Student: The target is DNA gyrase subunit A, from a bioreactor metagenome: MTDGNQNIIIGTHFGYSVSFDEKDVRDMGRTATGVRGVKLRENDYVVGMDVLKHESEVLIITENGYGKRTAADEYAIKGRGGKGVKTANITEKNGKLVGLTTVSGEEDIMIITDKGVMIRFHADAISQTGRATLGVRLIKLDDDSIVSTMAKVEREEDEEVVAPLNEEVGSEGENSGSEASDAIE

The starting minibinder is: QYEYEFPGAIAIYIMALFAMPENPDIPDELTDEQYDEAMRRLKELNKEAEENGYDDAYDKVEKIFKEVLQ

Predicted starting complex, target first:
């Protein structure tokens, strides 16, 4: 169900994105050969691909449980041969990207840690911040745990959904963790 | 860890979008002539890669843009 007018966004582990018109890639021709693990500079690699609509938002999740939504307007479709842009400020605090998708606000986001813990958020409950920001902490992870995957799933309206912490970097102190987490929905 | 799989032409196009040099003396957009030449070379590269593999394709994409932007 596409008229060939959709825009595609690609995101990478090191926090870069490119956006392009689907029509432009068709001009390359077609091949039956699949290419796994598209190699980019310095061992970077793709972690997400989705359709980017004008009214949508780009949602990212990082290794250390940070995330954000950013308006599609910040991800201009460049002209011919546009360059990639940062989709997050990646630091030791938030960790590298593990997922990028687009949302309209009516989806749920599932994250899964390397220890098998699964957490579900309403996408529209995740804070909206600028394109090149760290994002906000959505969940506090154990010291030796990371987010390993992210999936966009159909919205559910029951109590299984968790409210994200939405804590900005540097807003610590009195919220020394676990009690604040237990107060969520 | 799961690796994304793309048709070869899409893989080449993605590499091209990331390989575009950030040179302050060159505009962000290619001219029509530069774009047409780059696209022609990228199509040829994909054809070669269908036979020879995609392992060194990113380096070749970078070279194409260096030459087109001279």
């Amino acid at each position: 169900m596409t008229d060939g007018n959709q825009n595609i966004i690609i995101g990478t582990h090191f926090g870069y994105s490119v956006s392009f018109d689907e029509k432009d890639v068709r001009d390359m021709g077609r091949t039956a050969t699949g290419v796994r693990g598209v190699k980019l500079r310095e061992n970077d690699y793709v972690v997400g691909m989705d359709v980017l609509k004008h009214e949508s938002e780009v949602l990212i999740i990082t290794e250390n449980g940070y995330g954000k939504r950013t308006a599609a307007d910040e991800y201009a479709i460049k002209g011919r041969g546009g360059k990639g842009v940062k989709t997050a400020n990646i630091t030791e605090k938030n960790g590298k990207l593990v997922g990028l998708t687009t949302v309209s606000g009516e989806e749920d986001i599932m994250i899964i840690t390397d220890k098998g813990v699964m957490i579900r958020f309403h996408a529209d409950a995740i804070s909206q911040t600028g394109r090149a920001t760290l994002g906000v902490r959505l969940i506090k992870l154990d010291d030796d745990s990371i987010v390993s995957t992210m999936a966009k799933v159909e919205r559910e309206e029951d109590e299984e959904v968790v409210a994200p912490l939405n804590e900005e970097v540097g807003s610590e102190g009195e919220n020394s963790g676990s009690e604040a987490s237990d107060a969520i929905e | 860890q799961y690796e994304y799989e793309f048709p070869g032409a899409i893989a080449i196009y993605i590499m091209a979008l990331f390989a575009m040099p950030e040179n302050p003396d060159i505009p962000d957009e290619l001219t029509d002539e530069q774009y047409d030449e780059a696209m022609r070379r990228l199509k040829e590269l994909n054809k070669e890669a269908e036979e020879n593999g995609y392992d060194d394709a990113y380096d070749k994409v970078e070279k194409i843009f260096k030459e087109v932007l001279q």

Tutor: Every structure and outcome here is a model's prediction, not a laboratory measurement.

Student: Do Q1N, E3R, L17K and F18W reduce the binder's affinity?

Tutor: Yes, predicted affinity falls, and no reliable pose emerges. In the parent, L17 and F18 on helix 1 cover a hydrophobic patch around target V18, which may suit charged lysine and bulkier tryptophan poorly.

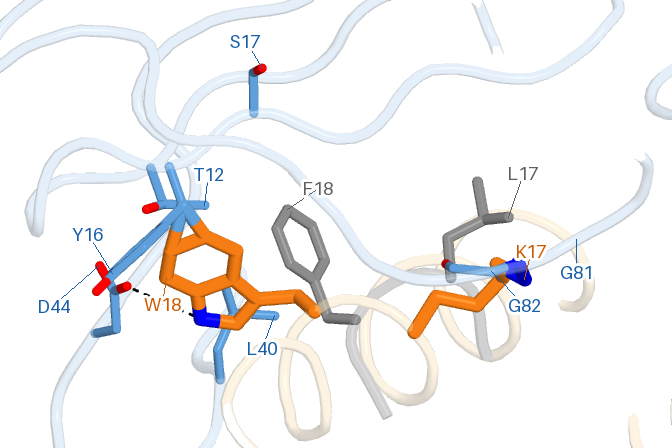
F18W and L17K near target T12, Y16 and L40, with old side chains gray, new ones orange and target residues blue. Dashes in these pictures mark polar contacts in a single prediction; the description keeps to bonds found in a majority of the models.

Student: Do I10M and L42Y strengthen or weaken the complex?

Tutor: They greatly weaken the predicted complex. Binder I10 rests on target V25, and L42, on helix 2, on target M28. Both replacements could make hydrophobic contacts, but the pose becomes uncertain, leaving the loss unexplained.

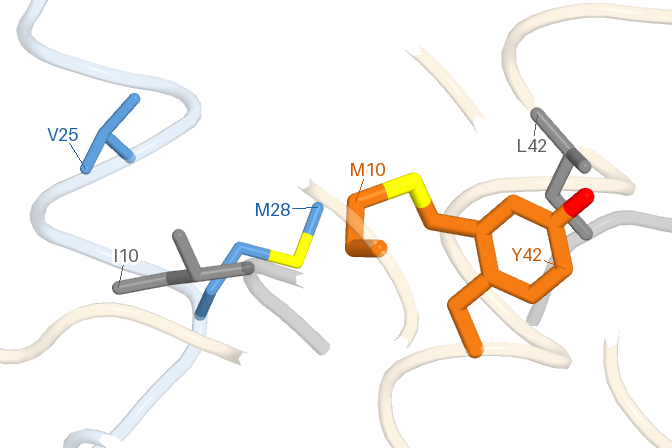
I10M and L42Y with target V25 and M28.

Student: Is the F18I, E29A, D36E, L42F variant an improvement?

Tutor: No, it is predicted to be far worse, with no dependable pose. Binder F18 spans target T12, Y16, S17, V18 and L40. Isoleucine may cover less of that surface, though the other mutations could contribute.

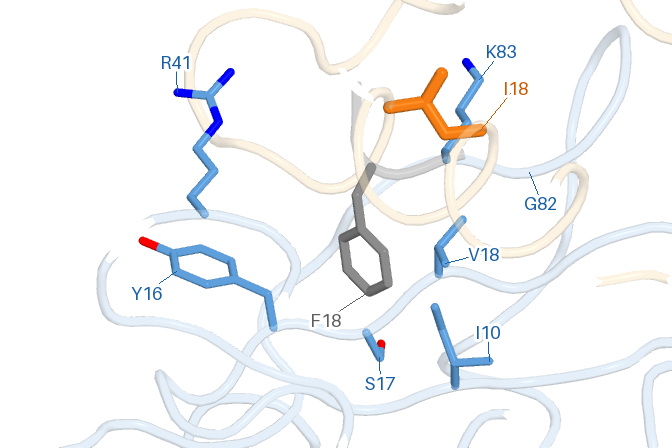
F18I near target Y16, S17 and V18.

Student: Is binding impaired by A9N, P21M, E22H and D36E?

Tutor: Yes, severely in the prediction, and the binder's placement is unclear. A9 lies against target M28, where polar asparagine may fit poorly. Binder P21 and E22 also give up their side chains beside target K83.

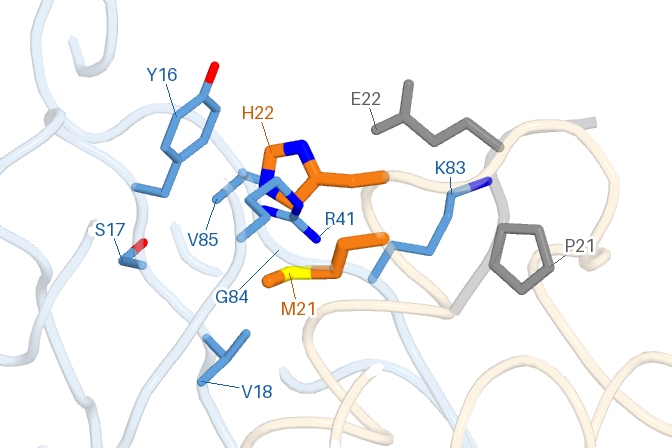
P21M and E22H, overlaid on the parent's pose, near target K83 and G84.

Student: Before I order E3Q, F6M, Y35L, L42K, does it bind better or worse?

Tutor: Much worse, by prediction, with no settled pose. F6, on the binder's short strand, nestles among target I10, V38, V46 and M49. Losing that ring, or putting lysine beside target M28, could be costly.

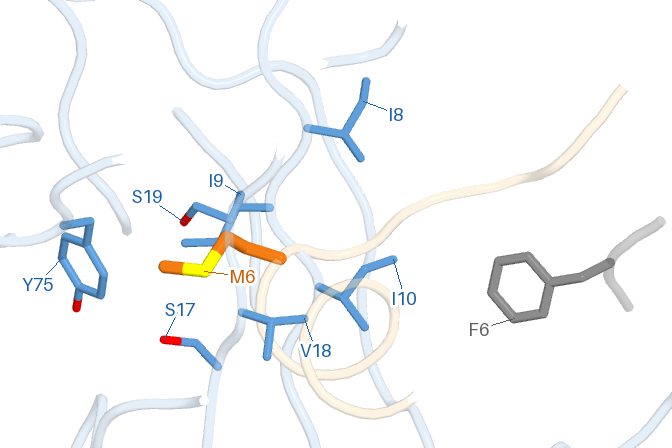
F6M, overlaid on the parent's pose, near target I10 and V18.

Student: Do Q1H and P21A strengthen the binder's hold?

Tutor: Yes, predicted binding is much stronger, and this becomes the parent. H1 still touches target Y45 but loses glutamine's hydrogen bond. Where proline only grazes target K83, A21 packs against target G84, and binder L17 and F18 gain packing too. Removing proline may let helix 1 seat better, though neither mutation is tested alone.

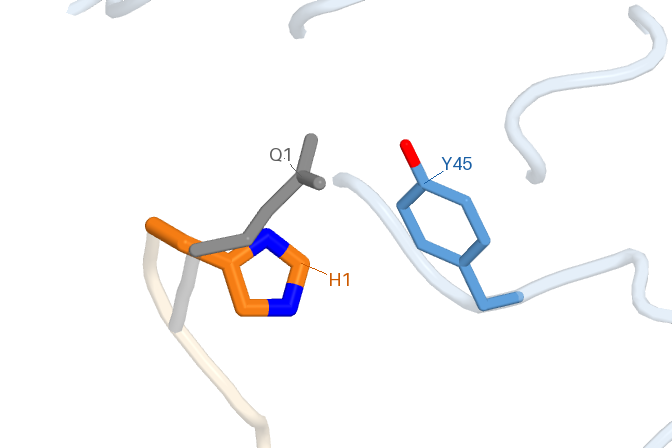
Q1H beside target Y45.

Student: Do E5D, N23D, N46T and D55E reduce affinity?

Tutor: Yes, predicted affinity drops sharply, without a trustworthy pose. Binder E5 forms a salt bridge with target R36, which shorter aspartate may struggle to reach. N23's contact with target R41 is also at stake.

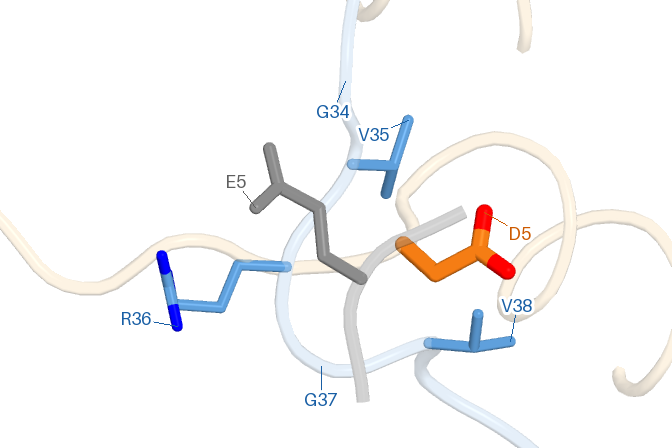
E5D, overlaid on the parent's pose, near target G34 and R36.

Student: Do E3F, Y4Q, F6H and A21V strengthen or weaken the complex?

Tutor: They weaken it greatly in the model, and the binder shifts. Y4 and F6 pair their backbones with target G37 and V35 and pack around target V46 and M49. Q4 merely brushes target D27, and H6 makes no lasting contact, suggesting those rings anchor the pairing.

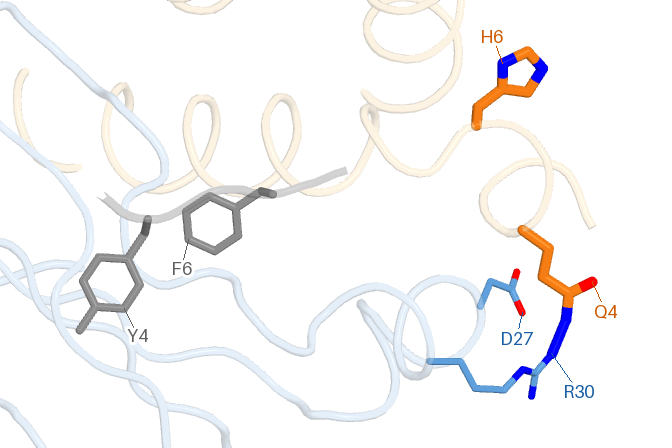
Y4Q and F6H near target D27 and R30, with the parent overlaid on the new pose.

Student: Would F18M, A21M, E50V and E62N improve on the parent?

Tutor: No, the prediction is far poorer and the pose unresolved. Flexible methionine may not replace F18's broad ring, and valine cannot reproduce E50's side-chain hydrogen bond to target T31.

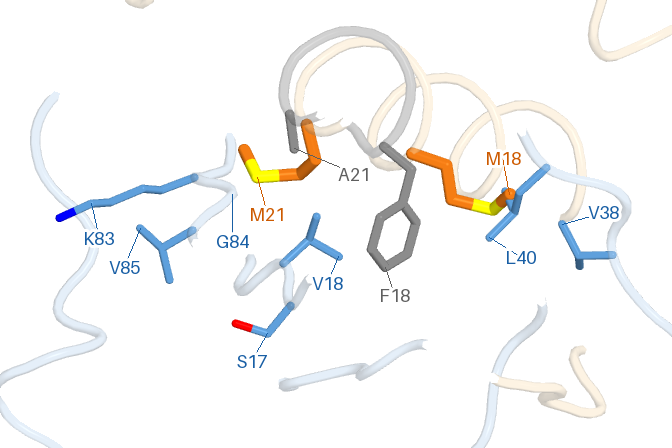
F18M and A21M, overlaid on the parent's pose, near target V18, L40 and G84.

Student: Is binding impaired by I10M, L42Y, E62F and F65L?

Tutor: No, predicted binding improves, so all four carry forward. M10 keeps isoleucine's contact with target V25 and also reaches target F20. Y42 stays on target M28, and binder Y13 gains a hydrogen bond to target D24. F62 and L65, on helix 3, make no stable target contact. I10M and L42Y fare badly on the starting design, so their effect apparently depends on the accompanying mutations.

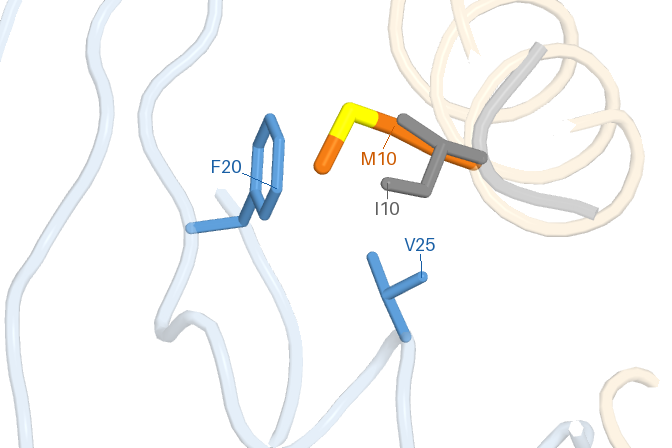
I10M with target F20 and V25.

Student: If I order Y4M, M10V, Y13F, Y54E, should I expect better or worse binding?

Tutor: Expect far worse, with no convincing pose. Y4M removes the ring lying along target V46 to M49, and Y13F removes the hydroxyl available to target D24. Y54E introduces charge beside hydrophobic target V35. Any could matter.

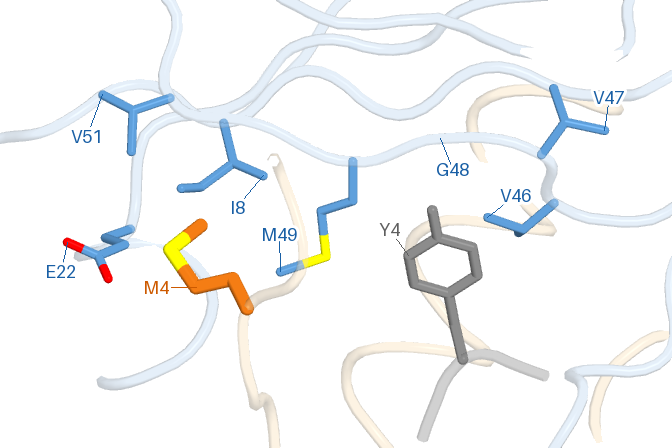
Y4M, overlaid on the parent's pose, near target V46 to M49.

Student: Do Y4L, P7N, M39I and Y58F strengthen the hold?

Tutor: No, the modelled hold is much weaker and the pose moves. L4 only skims target G37, losing tyrosine's packing and hydrogen bonds, so hydrophobicity alone may not suffice there. Binder I39 leaves target M28 for D24, and F58 loses target L40.

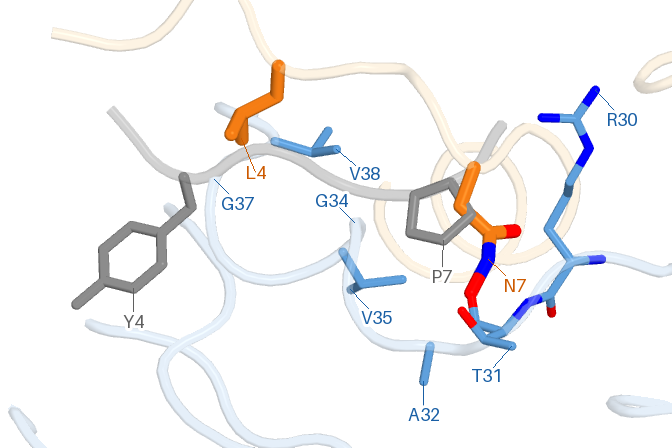
Y4L and P7N near target T31 and G37, with the parent overlaid on the new pose.

Student: Do E3I, F6Y, A21M and N46Q reduce affinity?

Tutor: Yes, computed affinity falls steeply. I3 cannot keep this parent's salt bridge from E3 to target R36. Y6 retains backbone pairing but loses target I10 and V46, perhaps because its hydroxyl suits that nonpolar pocket poorly. M21's extra packing and Q46's hydrogen bond to target T31 do not rescue the variant.

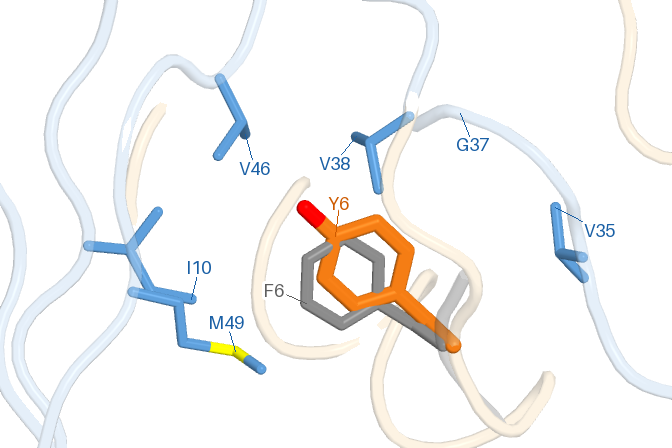
F6Y among target I10, V38, V46 and M49.

Student: Do E5D, I12F, M39I and D55L strengthen or weaken the complex?

Tutor: They weaken it substantially in the prediction, leaving the pose in doubt. Binder I12 and M39 both press on target M28, so reshaping them may spoil that fit. E5D also shortens a side chain resting on target G34 and R36.

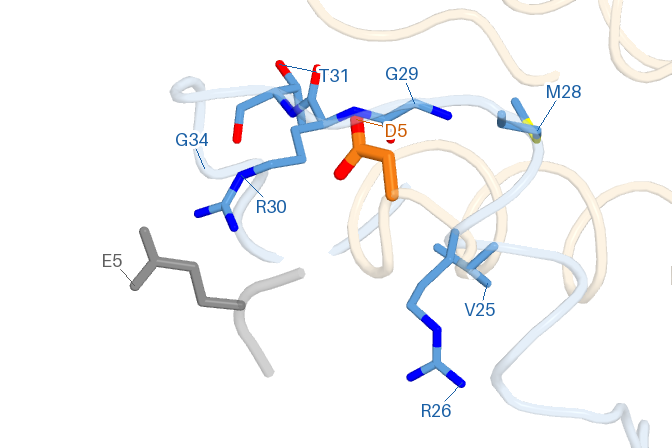
E5D, overlaid on the parent's pose, near target R30 and G34.

Student: Is E3D, I14V, A21I, K43E an improvement?

Tutor: No, it is a large predicted setback. D3 touches target R36 without the salt bridge, and E43 loses lysine's hydrogen bond to target D27's backbone. V14 keeps its partners. I21 adds target Y16, but binder E22 loses it, so branching may disturb the local fit.

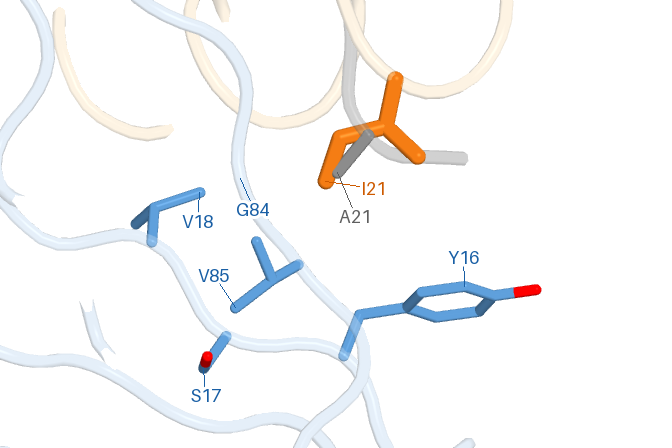
A21I near target Y16 and G84.

Student: Is binding impaired by E3N, M10L, E29R and Y54L?

Tutor: Yes, predicted binding suffers heavily, and no clear pose remains. Neutral N3 cannot form a salt bridge with target R36, and leucines may not match M10's reach to target F20 or Y54's cover of target V35.

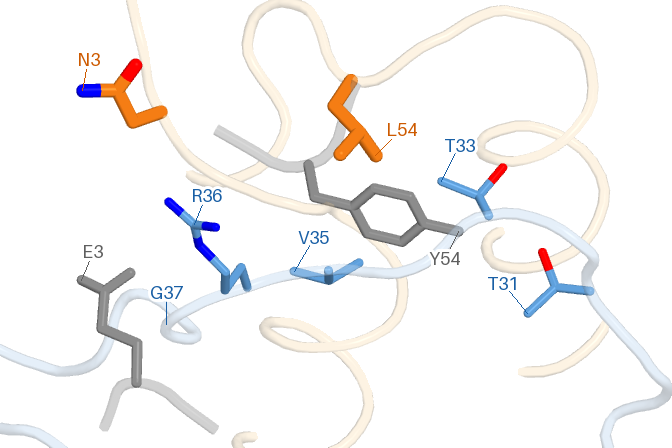
E3N and Y54L, overlaid on the parent's pose, near target V35 and R36.

Student: Which design is best overall?

Tutor: The one carrying Q1H, I10M, P21A, L42Y, E62F and F65L, predicted to bind far better than the start: HYEYEFPGAMAIYIMALFAMAENPDIPDELTDEQYDEAMRRYKELNKEAEENGYDDAYDKVFKILKEVLQ

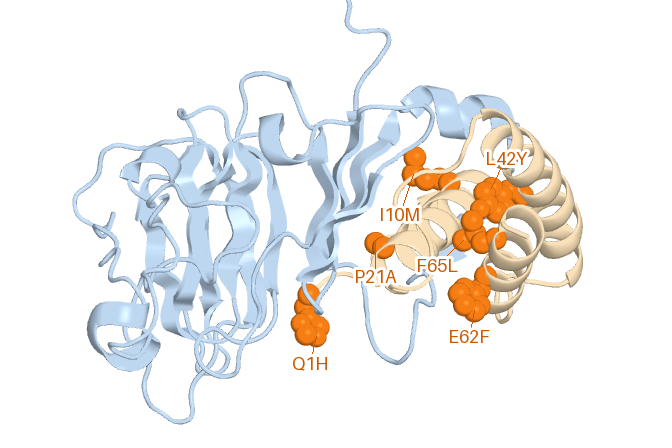
The final complex, with target pale blue, binder pale orange and side chains differing from the start as orange spheres.

Student: What does this target want from a binder?

Tutor: The predictions favor tyrosine at binder position 4 and phenylalanine at 6, pairing their backbones with target G37 and V35 and packing around target V46 and M49. Along helix 1, they favor hydrophobic M10, I14, L17 and F18 over the target's I10, V18 and F20 patch, Y13 bonding to target D24, and small alanine at 21. Binder A9, I12, M39 and Y42 surround target M28, while E3, K43 and E50 supply polar contacts to target R36, D27 and T31.

They disfavor replacing the rings at 4, 6 or 18, shortening the glutamates at 3 or 5, and enlarging 21. Because every step combines mutations, these individual preferences remain inferences.